Our target was BCE33L4669, a UPF0349 family protein from Bacillus cereus. Its binding site combined a patch of strands, carrying both hydrophobic and acidic side chains, with loops that included the two ends of the chain.

The target sequence was: MIKPLIEFCVGNLASGSQAALEKLEKDPNLDVMEYGCLGYCGICFEGPFALVNGEVVQGSTVEELVNNVYEYLDENPMF

We started from this 84-residue minibinder: GPKESERIFNFLMKEAEKNGYSQEMLDLIKDLRNHLHIKSSLSEKERRARKRDLIQKHKRLKKIIRKNPEFKEGMKEFMERALN

The structures were all computed, and each outcome was judged from the modelled interface, so nothing here was measured.

The binder's third helix lay across the strands, where its Lys51, Arg52 and Lys59 formed salt bridges with target Asp31, Glu7 and Glu55. Its fourth helix rested against target Ile2 and Phe79. Each variant was built on the best design so far, which we called the reference.

We began with H58F, in the third helix, where histidine lay against target Met78 and Phe79. The H58F form was predicted to grip the target far more tightly, and it became the reference. Phenylalanine kept both neighbours, while binder Arg47 and Arg48 gained salt bridges to target Asp31, although binder Glu44 also came near that like charge. A nonpolar ring probably suited the two hydrophobic partners better than histidine had.

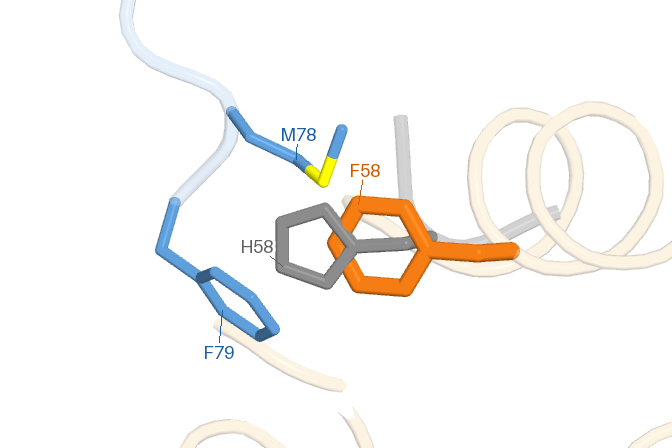
H58F beside target Met78 and Phe79, with the old side chain gray, the new one orange and target residues blue. In every panel, a dashed line is a polar contact in that particular model; some don't hold up in repeat predictions, and the text doesn't count them.

Round two paired G1S with K76E. Binder Gly1 had no steady contact, and Lys76, in the fourth helix, leaned on target Phe79. In the model, these mutations left us with about as good a binder, and we kept the reference. Ser1 found no partner either, and Glu76 still met Phe79. A new hydrogen bond from binder Gln56 to the backbone of target Asn53 brought no evident benefit.

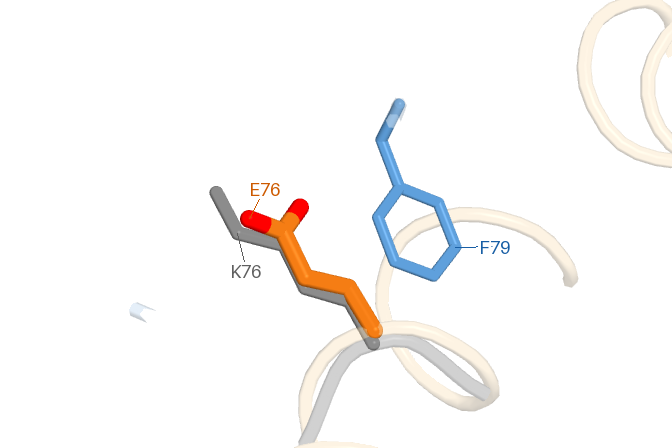
K76E beside target Phe79.

Round three combined R48H and F58Y in the third helix. Arg48 touched target Leu5, Asp31 and Met33, with a salt bridge to Asp31 and a hydrogen bond to the Val32 backbone, while Phe58 met Met78 and Phe79. The complex was predicted to bind less tightly than the reference. His48 hydrogen-bonded to Asp31 and Tyr58 to the Met78 backbone, but binder Met75 and Asn84 lost their packing against target Phe79 and Ile2. This round alone could not say which mutation was responsible.

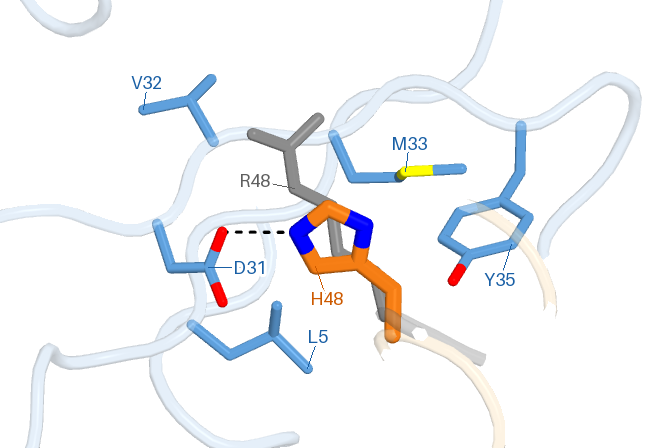
R48H among target Leu5, Asp31, Val32, Met33 and Tyr35.

Round four took K76E alone, replacing the lysine beside target Phe79. Computed affinity roughly matched the reference, which stayed. Glutamate preserved the contact, suggesting that it relied on the side chain's carbon stem more than its charge.

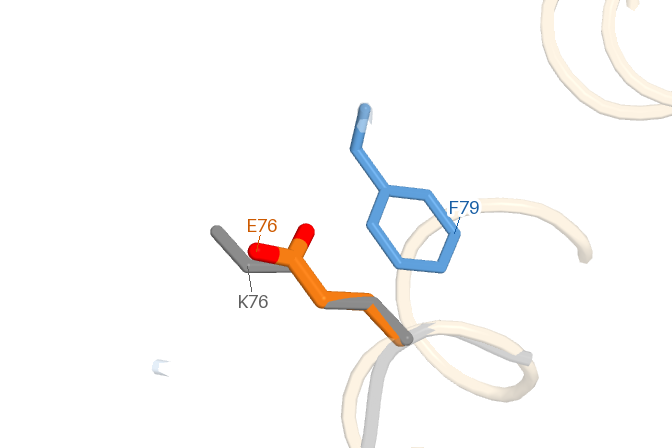
The single mutation K76E, with target Phe79.

Round five isolated R48H, at the arginine reaching target Leu5, Asp31, Val32 and Met33. This form was expected to grip about as tightly as the reference. Histidine gave up the salt bridge and backbone bond, but kept the packing and hydrogen-bonded to Asp31. That pointed to F58Y as the likely cost in round three, perhaps because its hydroxyl was awkward in hydrophobic surroundings.

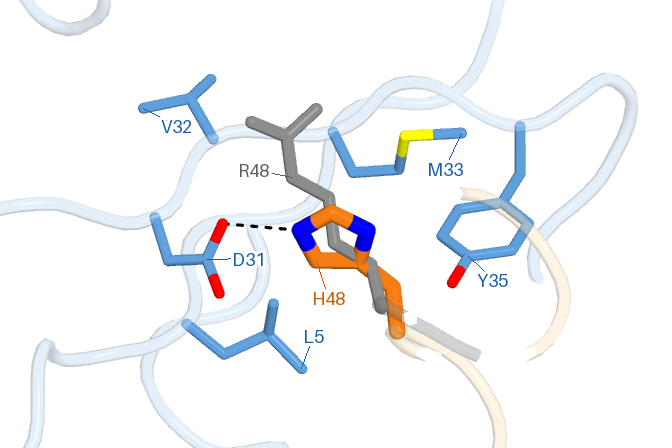
R48H with target Leu5, Asp31, Val32, Met33 and Tyr35.

Round six brought M79Q and E80D to the fourth helix. Met79 lay against target Ile2 and Phe79, while Glu80 touched target Met1 and Ile2 and hydrogen-bonded to the Met1 backbone. The pair left a far weaker predicted binder. The variant could not be placed reliably on the target, so its contacts were unknown. Making a hydrophobic contact polar and shortening the acid could each have contributed.

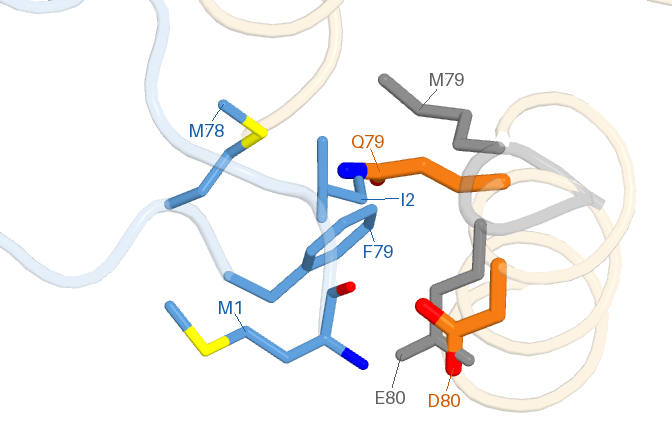
M79Q and E80D laid onto the earlier design's pose, near target Met1, Ile2, Met78 and Phe79.

In round seven, N84S changed the binder's C-terminal residue, which hydrogen-bonded to the backbone of target Met1 and Lys3 and touched Ile2. The modelled complex bound less tightly than the reference. Serine held no steady contact, and binder Glu80 lost its own bond to Met1. Serine was probably too short to replace an amide that could both donate and accept hydrogen bonds.

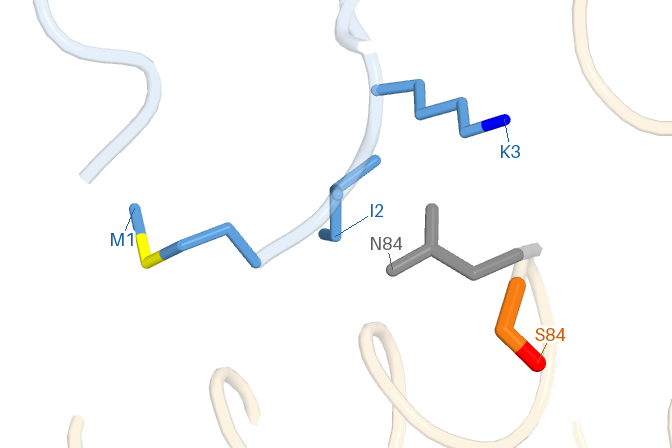
N84S beside target Met1, Ile2 and Lys3.

Round eight was A49G, at a third-helix alanine that only grazed target Met33 and Tyr35. Predicted affinity stayed about level with the reference. Glycine still brushed Tyr35, and the missing methyl group had apparently contributed little.

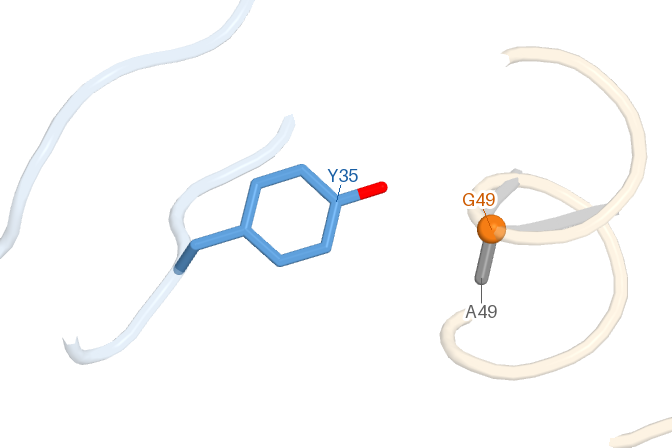
A49G near target Tyr35.

Round nine, K76R, returned to the lysine resting on target Phe79. This form was computed to hold the target about as tightly as the reference. Arginine kept the contact, and binder Gln56 again bonded to the backbone of target Asn53. Three long side chains, of either charge, now seemed to serve equally here.

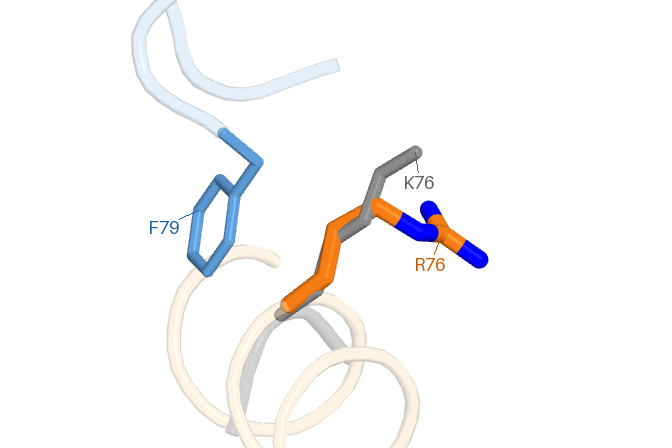
K76R beside target Phe79.

Round ten introduced K45W, where a third-helix lysine lightly brushed target Met33. By prediction, it left the binder about equally good, and the reference stood. Tryptophan did settle against Met33, but extra contact at what seemed to be the rim of the interface bought nothing clear.

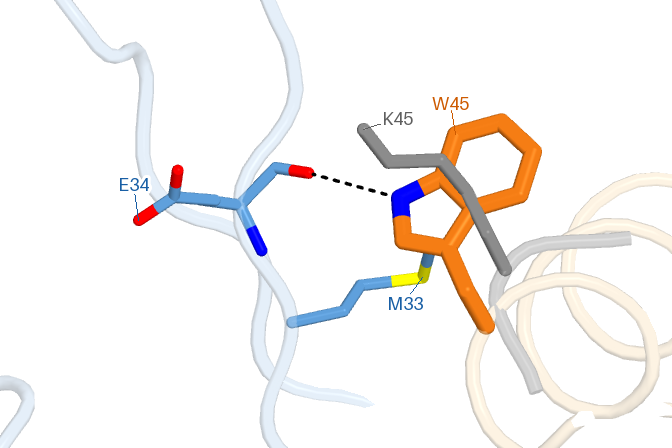
K45W near target Met33 and Glu34.

Round eleven combined R48K and K76E, replacing the arginine at target Leu5, Asp31, Val32 and Met33 and the lysine at Phe79. The complex was predicted to bind more tightly, and both mutations entered the reference. Lys48 kept the packing against Asp31 and Met33 and the bond to the Val32 backbone, but lost the salt bridge and the Leu5 contact. Binder Ile55 now met Leu5, and Glu76 stayed against Phe79. Since K76E alone had been neutral, the slimmer Lys48 may have helped by making room for Ile55, though it was never tested alone.

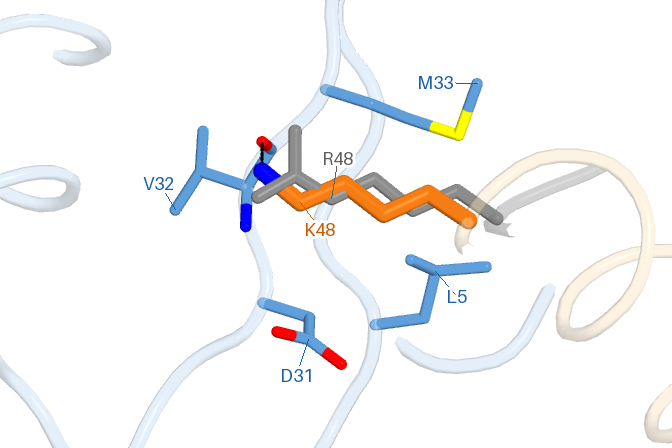
R48K among target Leu5, Asp31, Val32 and Met33.

Round twelve tried N84L, at the asparagine that touched target Ile2 and bonded to the Met1 and Lys3 backbone. Computed affinity fell far below the reference. Leucine only grazed Met1, and binder Phe58, Lys59 and Arg66 lost contacts with target Met78, Glu55 and Phe79, respectively. Neither a small polar residue nor a hydrophobic one had replaced asparagine, suggesting that its hydrogen bonds helped seat the binder.

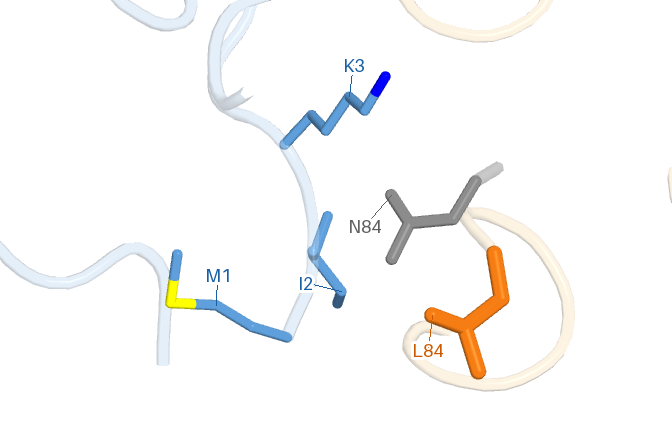
N84L beside target Met1, Ile2 and Lys3.

In round thirteen, R47N replaced a third-helix arginine that formed a salt bridge with target Asp31. The R47N form was predicted to grip less tightly than the reference. Asparagine made no lasting contact, presumably lacking both the reach and the charge to engage that aspartate.

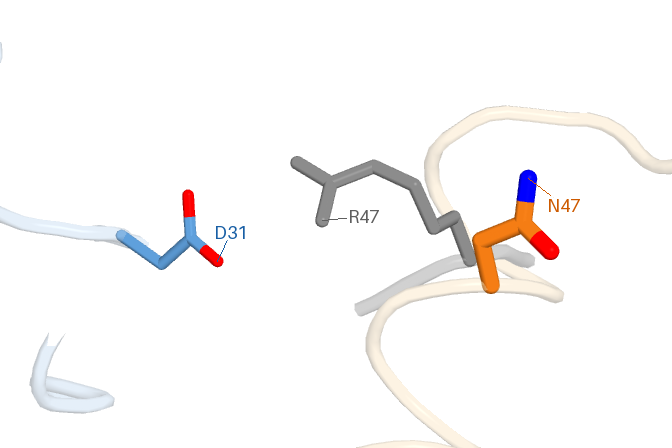
R47N near target Asp31.

Round fourteen paired E76K with L83P in the fourth helix, where Glu76 touched target Phe79 and Leu83 touched Ile2. These mutations left a far weaker binder in the model, and no reliable bound arrangement emerged. Lysine had served at position 76 before, so proline was the likelier cause, though it was not isolated. It could have both distorted the helix and removed a hydrophobic contact.

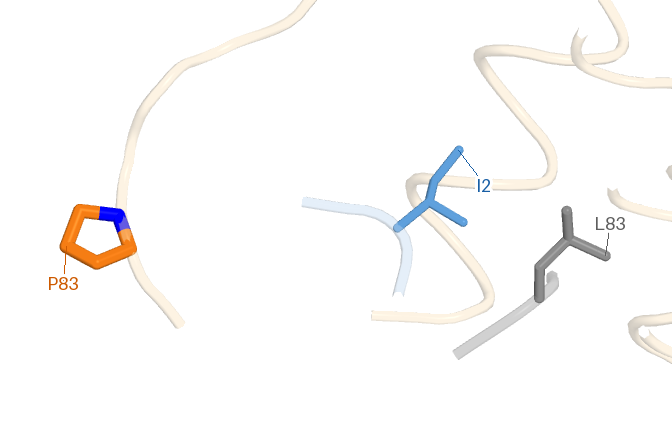
L83P laid onto the earlier design's pose, near target Ile2.

Round fifteen was M75N, at a fourth-helix methionine lying against target Phe79. The complex was expected to bind far less tightly than the reference, and its geometry was too uncertain for us to read contacts. A short polar side chain may have failed to cover Phe79, or disturbed the binder's own packing.

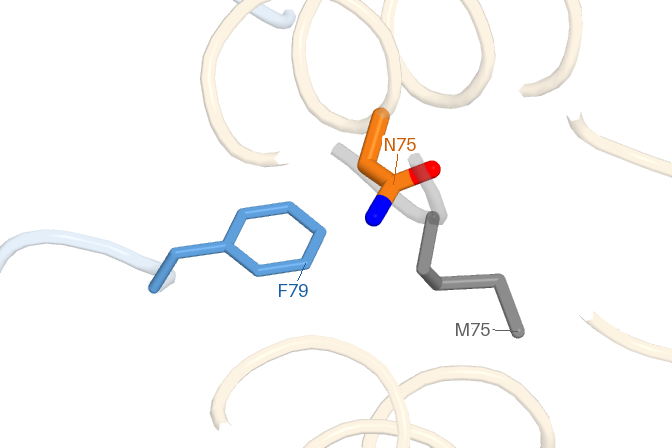
M75N laid onto the earlier design's pose, near target Phe79.

Round sixteen made R66L in the third helix, where arginine hydrogen-bonded to the backbone of target Phe79. Predicted affinity rose above the reference, and the mutation was kept. Leucine exchanged that bond for packing against Phe79, plausibly extending the hydrophobic surface around the ring.

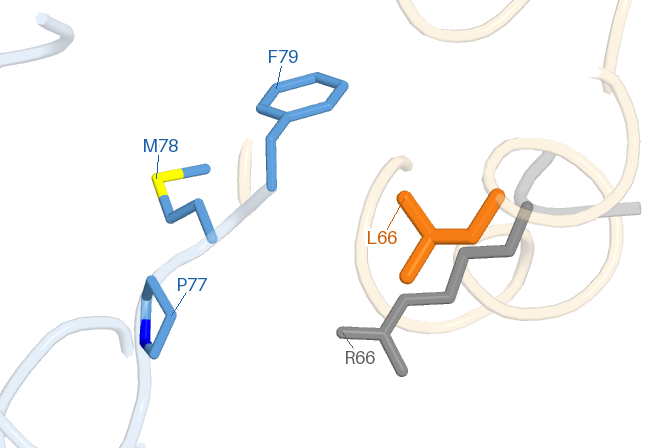
R66L beside target Pro77, Met78 and Phe79.

That variant was the best overall. It carried R48K, H58F, R66L and K76E, had a confidently modelled interface, and was predicted to bind far more tightly than the start.

Its sequence was: GPKESERIFNFLMKEAEKNGYSQEMLDLIKDLRNHLHIKSSLSEKERKARKRDLIQKFKRLKKIILKNPEFKEGMEEFMERALN

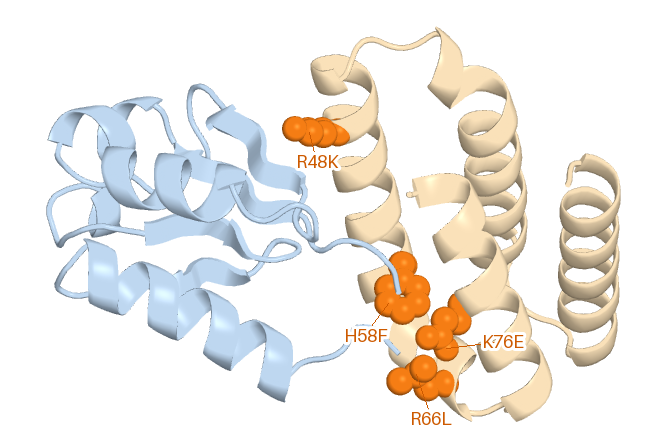
The final complex, with the target pale blue, the binder pale orange and side chains that differed from the start as orange spheres.

So what did this target want from a binder? The predictions favored hydrophobic cover for the two ends of its chain: binder Phe58 against target Met78 and Phe79, Leu66 and Met75 against Phe79, Met79 spanning Phe79 and Ile2, and Leu83 against Ile2. The evidence for Met79 and Leu83 came only from paired mutations. They also favored asparagine at binder position 84, hydrogen-bonding to the target's N-terminal backbone alongside Glu80.

Over the strands, the favored design set long basic side chains against the target's acids, notably Arg47 against Asp31, with Lys48 bonding to the Val32 backbone and Ile55 covering Leu5. Binder positions 45, 49 and 76 tolerated the replacements tried. The predictions argued against polar groups in the hydrophobic cluster around target Phe79, proline in the fourth helix, and giving up either the binder's Arg47 or its Asn84.